Refining a nanobody against a CdiI immunity protein

The target is a CdiI immunity protein domain-containing protein, and the binder is a nanobody of 120 residues. Every structure here is a computed model, and every outcome is a prediction from such models, not a measurement.

Target sequence: MSQVQRREAVYDLIQLRCPLQEALARLSTFEWPSQEELATAFARDIGHALDEFWAGKISADDLCVWAEELQGREDIALNPEDRDFLADALFQLSTPEICGPADEVALALRVRLT

Starting nanobody: EVQLVESGGGLVKPGGSLRLSCAASGFTGEPEAMAWFRQAPGKEREFVSAIFSDGRTIYADSVKGRFTISRDNAKNSLYLQMNSLRAEDTAVYYCAAVLLLSDGAPVYYWGQGTLVTVSS

Backbone model:
């Protein structure tokens, strides 16, 4: 499978271009990730995920899994200009037992997105 | 000291309208956002709508086009105009506010809720 196909599958996840479980299934068909960063996540990707959550298109559990995946994948870089925000947002969304329920965290994170 | 008090809930037939109000008091500064959430019996609390200090609004897809959030800063009040009501809109509606402290930490305030029942 080509690096173009892999990069597209990573962007399907980052940008929620398709249902979360479909994106994860597609990604599972690729070899063990190299240390090469194929795609970049931006603050706007957090904003889109929050919008999907508020619309009811993804659940609180889905948002948590999504944040865990973006946080843990070696082939995803965080945009340097937004790195501190992105790292904090992904941590909060992936740890509701520490940071509070998704509906509160999502509202506060959206305030920080201009 | 901070209080959020909702009013305007009640019983309405499908297709009807209600206007919810939330009176806010005791804030030392303007909230960064105010929002409506709702919780139906046996379900998790869900987002309805928010309005931000810059005037931007967001809506859940299930209410978009039917509900309108607005804010009167002079009266320190938040409103939700609900039109074309459906049975699935039946819930306790909560007003919420978010302030950011000087270190950026959020503080959340919640009202006690007002019941909206949509039934024929």
């Amino acid at each position: 499978m080509s690096q173009v196909q892999r990069r597209e599958a990573v962007y399907d996840l980052i940008q929620l271009r398709c249902p979360l479980q479909e994106a994860l299934a597609r990604l599972s068909t690729f070899e063990w990730p190299s240390q090469e960063e194929l795609a970049t996540a931006f603050a706007r990707d957090i904003g889109h995920a929050l919008d999907e959550f508020w619309a009811g298109k993804i659940s609180a559990d889905d948002l948590c899994v999504w944040a865990e995946e973006l946080q843990g994948r070696e082939d995803i870089a965080l945009n340097p200009e937004d790195r501190d925000f992105l790292a904090d947002a992904l941590f909060q969304l992936s740890t509701p037992e520490i940071c509070g329920p998704a509906d509160e965290v999502a509202l506060a994170l959206r305030v920080r997105l201009t | 000291e901070v209080q959020l008090v909702e009013s305007g809930g009640g019983l309405v037939k499908p297709g009807g309208s209600l206007r919810l109000s939330c009176a806010a008091s005791g804030f030392t500064g303007e909230p960064e956002a105010m929002a409506w959430f709702r919780q139906a019996p046996g379900k998790e609390r869900e987002f309805v709508s928010a309005i931000f200090s810059d005037g931007r609004t967001i809506y859940a897809d299930s209410v978009k086009g039917r509900f309108t959030i607005s804010r009167d800063n002079a009266k320190n009040s938040l409103y939700l105009q609900m039109n074309s009501l459906r049975a699935e809109d039946t819930a306790v509606y909560y007003c919420a506010a978010v302030l950011l402290l000087s270190d950026g930490a959020p503080v959340y305030y919640w009202g006690q809720g007002t019941l909206v029942t949509v039934s024929s």

Residues are numbered sequentially along each chain, without an antibody numbering scheme.

The starting design sits mainly against a target helix that runs through D103, E104, L107, A108, R110 and V111. From the nanobody's CDR2, F52 lies across L107, R110 and V111, while E32 in CDR1 meets V111. In CDR3, V98 rests on L107, L100 on V111 and P106 on A108, and Y108 lies against E104 and A108 with a hydrogen bond to the E104 backbone.

The nanobody's framework also takes part. Its F37 touches target D103, its R45 forms a salt bridge with the same residue, and its W110 hydrogen-bonds to target E104. At a second patch, nanobody F47 and I58 contact target W54, and nanobody D61 contacts target A55. Each trial makes a swap in the parent, meaning the best design so far, and is compared with it.

Trial 1. The swap F52S in CDR2 comes out behind in the prediction. The parent's phenylalanine covers target L107, R110 and V111, whereas the serine variant cannot be placed on the target with confidence. A small polar side chain probably leaves this largely nonpolar patch uncovered.

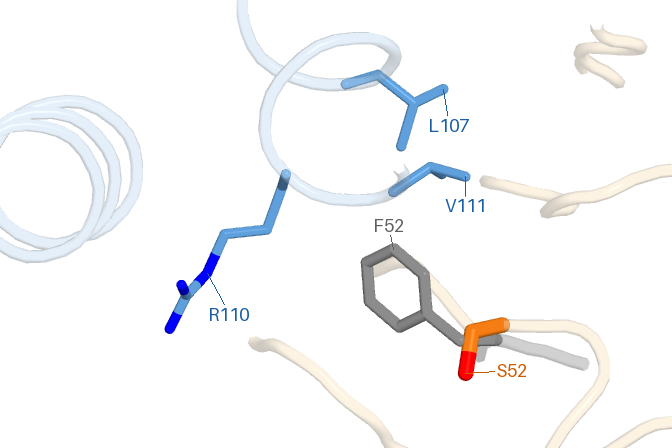
Close-up of F52S, with the old side chain in gray, the new one in orange and target L107, R110 and V111 in blue. These views use one predicted model apiece and draw its polar contacts as dashes; the text goes by what most predictions agree on, which may be fewer bonds.

Trial 2. With Y108R in CDR3, predicted binding is greatly reduced. Tyrosine offers both a ring that rests on target E104 and A108 and a hydrogen bond to the E104 backbone. Arginine might seem a natural partner for a glutamate, but the variant has no reliable pose, which suggests that opposite charge cannot replace the fit of the ring.

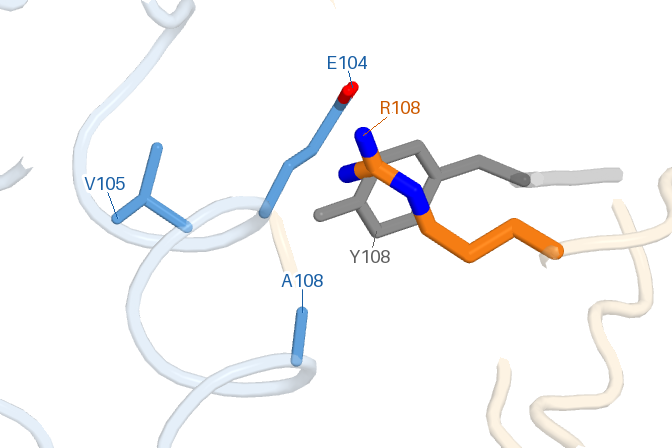
The Y108R swap beside target E104, V105 and A108.

Trial 3. A33M, in CDR1, is predicted to be deleterious. The alanine only grazes target L107 and V111, so a longer nonpolar side chain could in principle add contact. The model finds no convincing arrangement with methionine, however, and there may be less room here than the light contact implies.

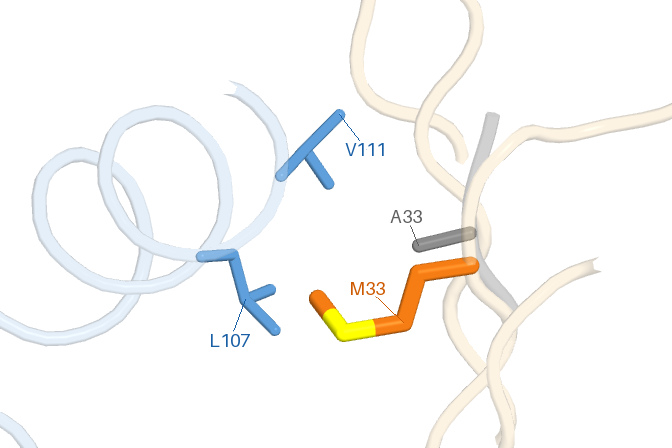
The A33M swap with target L107 and V111.

Trial 4. Y108K returns to CDR3, and the modelled interaction gets weaker. Lysine is flexible and positively charged, with no flat face to set against target E104 and A108 as tyrosine does. Its own contacts are uncertain, but the two basic replacements together point to a need for the tyrosine's shape or its hydrogen bond.

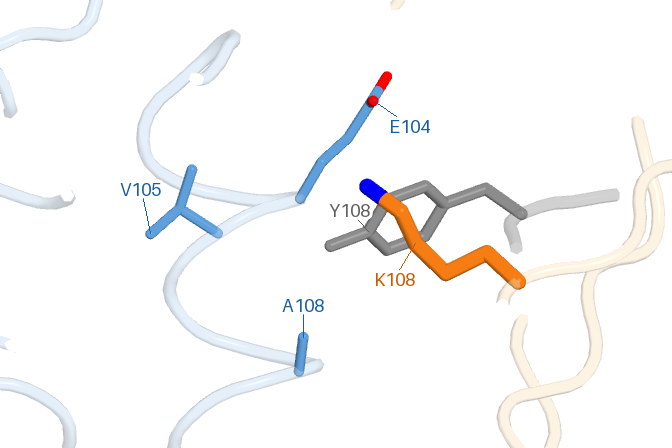
Target E104, V105 and A108 around the Y108K swap.

Trial 5. When A35Y is made in CDR1, the modelled interface deteriorates sharply. The parent's alanine sits just within reach of target L107, and the tyrosine variant has no well-defined placement. A likely reading is that a large ring at this spot stops the two surfaces from closing together.

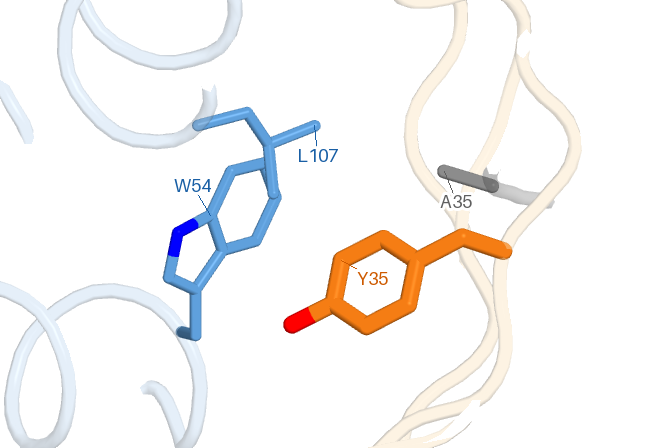
The A35Y swap shown with target W54 and L107.

Trial 6. P106K in CDR3 comes out far behind in the prediction. Proline rests against target A108 and also restricts the backbone of its own loop. Lysine would loosen that restraint and bring a charge to a small nonpolar contact. Either effect could matter, and without a trustworthy pose they cannot be separated.

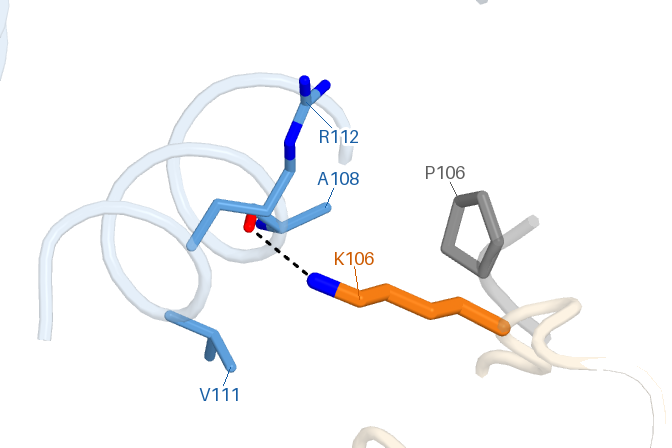
The P106K swap near target A108, V111 and R112.

Trial 7. Predicted binding is reduced by A33L in CDR1. Leucine is chemically well matched to target L107 and V111, which the alanine lightly brushes, yet the variant does not settle into a clear binding position. As with methionine, the added volume is the likely difficulty.

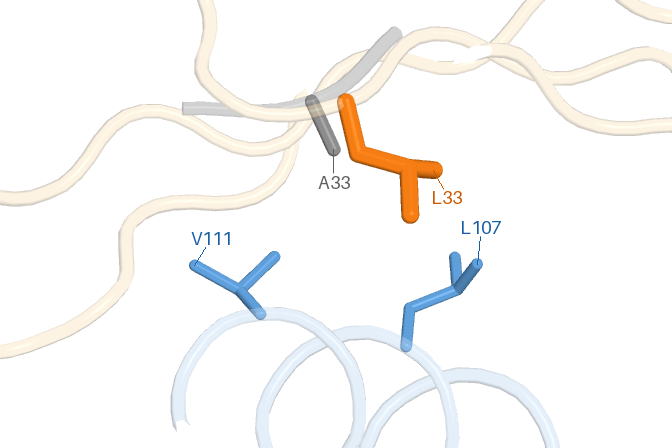
The A33L swap next to target L107 and V111.

Trial 8. The CDR2 swap A50W makes the modelled interaction weaker. This alanine also has only marginal contact with target L107. Tryptophan is the largest side chain, and it may crowd the target or disturb the neighbouring nanobody residues, although the variant's geometry is too uncertain to show which.

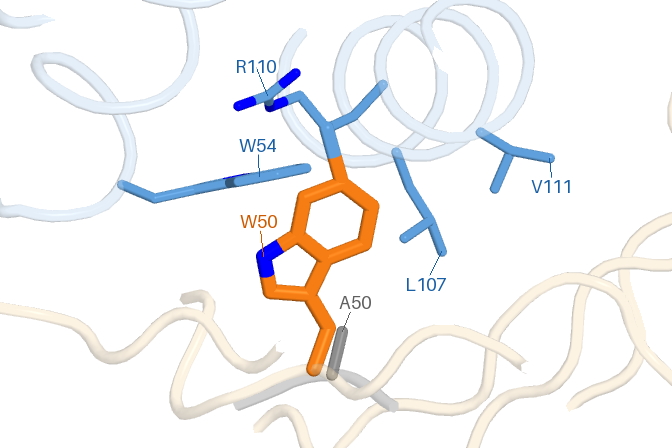
The A50W swap with target W54, L107, R110 and V111.

Trial 9. E32R, a charge reversal in CDR1, is predicted to be deleterious. The glutamate lies against target V111, and no dependable pose emerges with arginine. Because V111 is flanked by target R110 and R112, a longer, positive side chain may suffer from repulsion, from its size, or from both.

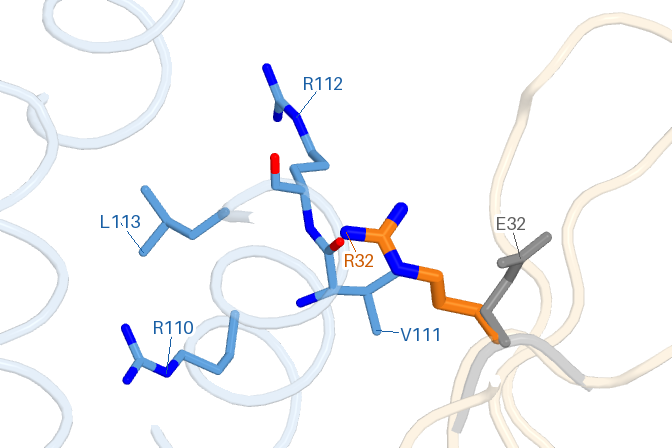
The E32R variant laid onto the parent's pose, with target R110, V111, R112 and L113.

Trial 10. With A33W in CDR1, the modelled interaction gets much weaker. The alanine's faint contact with target L107 and V111 gives way to a complex that cannot be modelled with confidence. Methionine, leucine and tryptophan all fall behind here, the bulkiest by the most, which suggests a tight space. The starting design is still the parent.

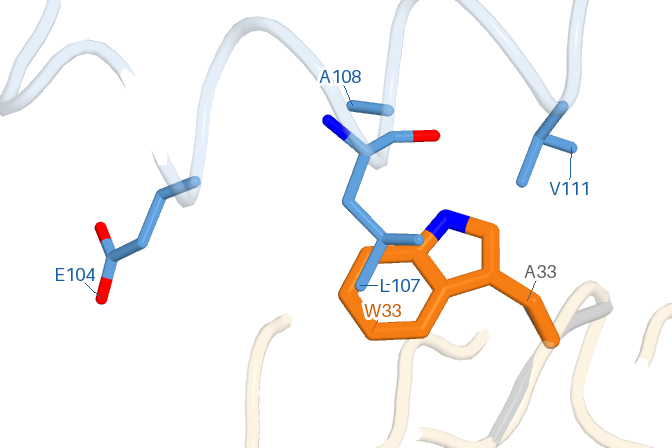
The A33W variant superimposed on the parent's pose, beside target E104, L107, A108 and V111.

Trial 11. R56V in CDR2 comes out far ahead in the prediction. Neither side chain does much directly: arginine skims target T114, and valine skims target R110. Elsewhere, nanobody F37 gains contact with target E104, and nanobody F47 gains contact and a backbone hydrogen bond with target D103. In exchange, the nanobody loses the salt bridge from R45 to D103, the contact from Y108 to A108 and the hydrogen bond from W110 to E104. These mixed changes do not readily explain so large a gain, though removing a positive charge near target R110 may help. R56V is carried forward in the new parent.

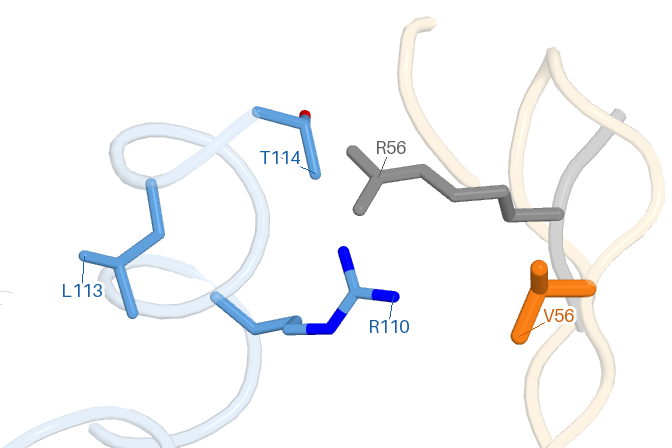
The R56V swap near target R110, L113 and T114.

Trial 12. F52N in CDR2 is predicted to be strongly deleterious. The ring that spans target L107, R110 and V111 becomes a short polar amide, and the variant's position on the target is unresolved. Together with the serine result, this suggests that the patch needs broad nonpolar cover.

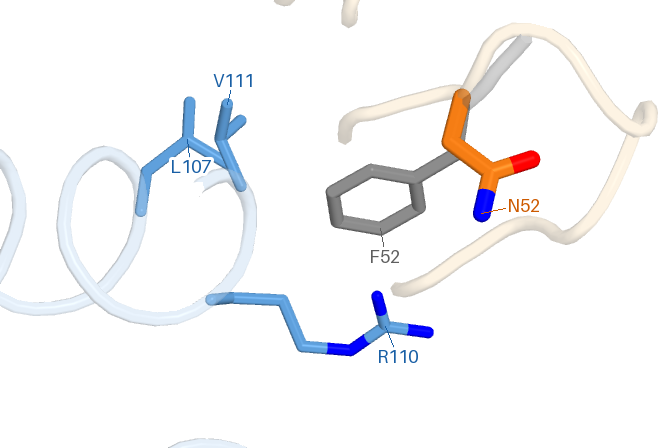
The F52N variant laid onto the parent's pose, with target L107, R110 and V111.

Trial 13. After the CDR2 swap I58F, the modelled interface deteriorates. Both isoleucine and phenylalanine lie against target W54, so the contacts alone do not account for the difference. Pairing two aromatic rings can be favorable, but it takes space and a suitable angle, which this position may not offer.

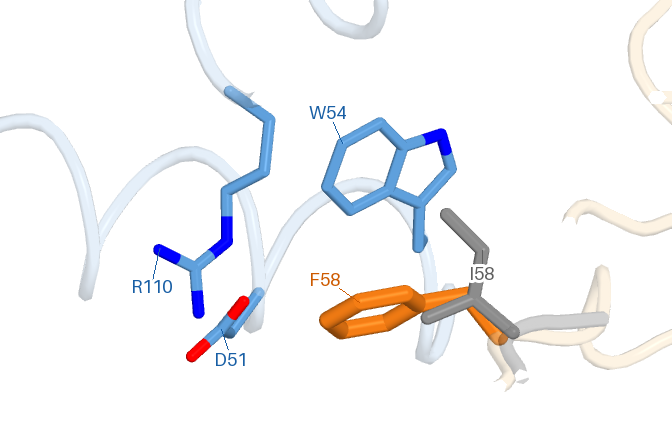
The I58F swap among target D51, W54 and R110.

Trial 14. Predicted binding is improved by E32D in CDR1. Aspartate keeps the negative charge and the contact with target V111 while being one carbon shorter. Nanobody A35 now rests on target L107, nanobody D61 forms a backbone-to-backbone hydrogen bond with target A55, and nanobody R45 moves its salt bridge from target E104, its partner in the parent, back to D103. Nanobody F37 loses contact with E104, and nanobody F47 loses its backbone hydrogen bond to D103. The shorter side chain may let the surfaces seat more comfortably. E32D joins R56V in the parent.

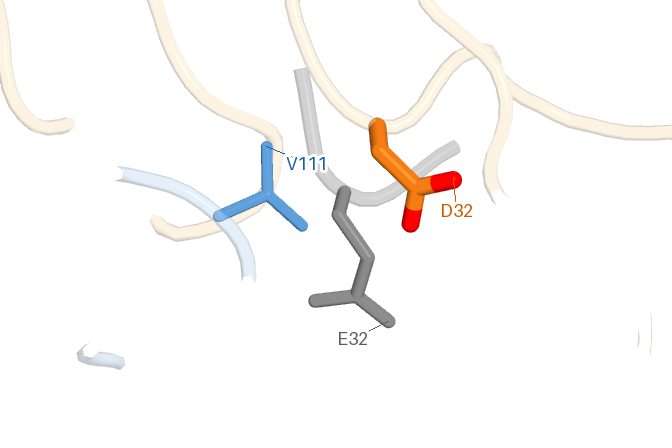
The E32D swap beside target V111.

Trial 15. D32G, at the same CDR1 position, is predicted to be about neutral. Glycine retains only a trace of the aspartate's contact with target V111. Nanobody R45 and F37 shift from target D103 to E104, nanobody F47 regains its backbone hydrogen bond to D103, and nanobody A35 loses its contact with target L107. Since glycine does about as well as aspartate, avoiding a long side chain seems to matter more here than keeping a negative charge. The parent keeps D32.

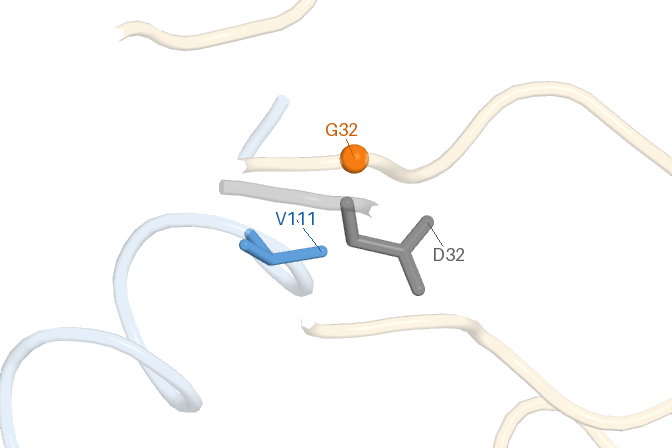
The D32G swap with target V111.

Trial 16. With I58V in CDR2, the modelled interaction gets stronger. Valine is branched like isoleucine but one carbon smaller, and it still contacts target W54. Nanobody F52 now reaches W54 as well, nanobody D54 forms a salt bridge with target R110, and nanobody R45 lies more closely against target D103. Trimming this side chain plausibly lets CDR2 draw nearer to the target, which also fits the setback with the larger phenylalanine. I58V is carried forward.

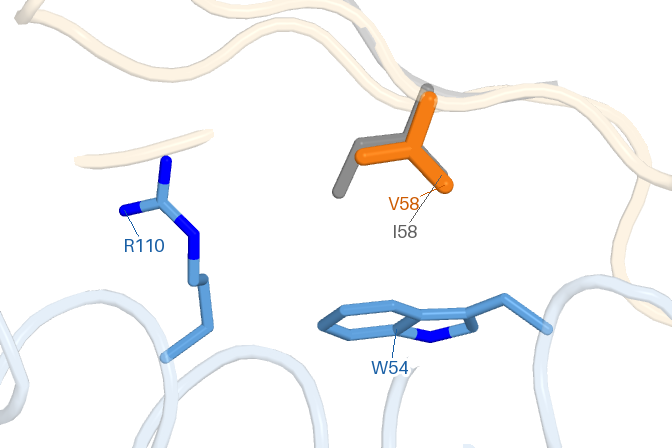
The I58V swap near target W54 and R110.

Trial 17. F52I in CDR2 leaves predicted binding greatly reduced. In the parent, phenylalanine touches target W54, L107, R110 and V111. Isoleucine keeps R110 and V111 and picks up target T114, but lets go of W54 and L107. Elsewhere the nanobody gains a salt bridge from R45 to E104, a contact from A50 to L107 and a backbone hydrogen bond from D61 to W54, while its D32, A35 and R45 no longer rest against V111, L107 and D103, respectively. Nonpolar character alone appears insufficient, and the ring's breadth is probably what links the two target patches.

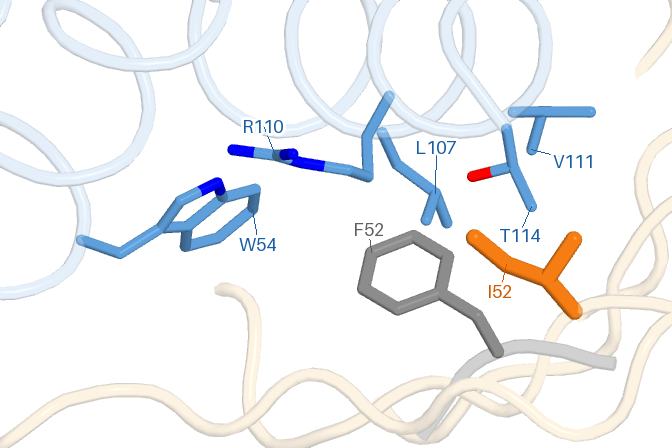
The F52I swap with target W54, L107, R110, V111 and T114.

The best design overall is the one from trial 16, which carries E32D, R56V and I58V. It comes out far ahead of the starting design in the prediction, and its interface is modelled with confidence.

Final nanobody: EVQLVESGGGLVKPGGSLRLSCAASGFTGEPDAMAWFRQAPGKEREFVSAIFSDGVTVYADSVKGRFTISRDNAKNSLYLQMNSLRAEDTAVYYCAAVLLLSDGAPVYYWGQGTLVTVSS

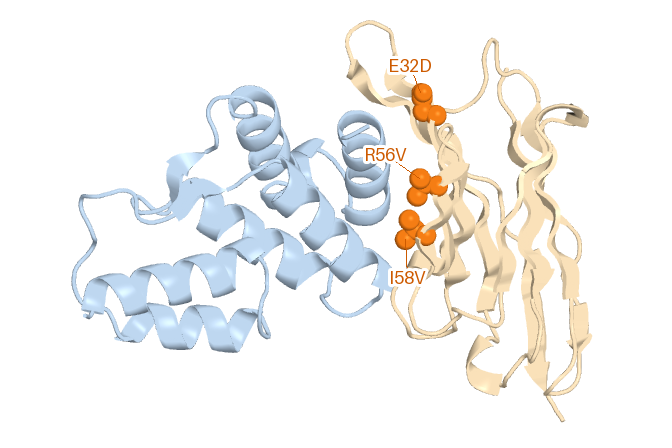
The whole final complex, with the target in pale blue, the nanobody in pale orange and the side chains that differ from the start as orange spheres.

Against this target, the predictions favor close nonpolar cover over L107, A108 and V111, extending to W54. Nanobody F52 is central to that cover, and its aromatic ring is preferred to both polar and branched aliphatic replacements. In CDR3, the predictions favor proline at 106 against target A108 and tyrosine at 108 against target E104 and A108. Nanobody V98 and L100 complete this surface, although no trial tests them.

Polar contacts surround that core in the final model. Nanobody R45 and D54 form salt bridges with target D103 and R110, and nanobody W110 and D61 hydrogen-bond to target E104 and A55. The framework rings F37 and F47 add further contact. These positions are also untested, and several of their contacts come and go between variants, so their individual worth is uncertain.

The predicted gains all come from smaller side chains: a short residue at nanobody position 32, valine in place of arginine at 56, and valine at 58 against target W54. The predictions likewise favor keeping alanine at 33, 35 and 50, where light contact does not appear to mean spare room. They argue against adding bulk at those positions or at 58, removing the ring at 52, and placing long, positively charged side chains at 32, 56, 106 or 108.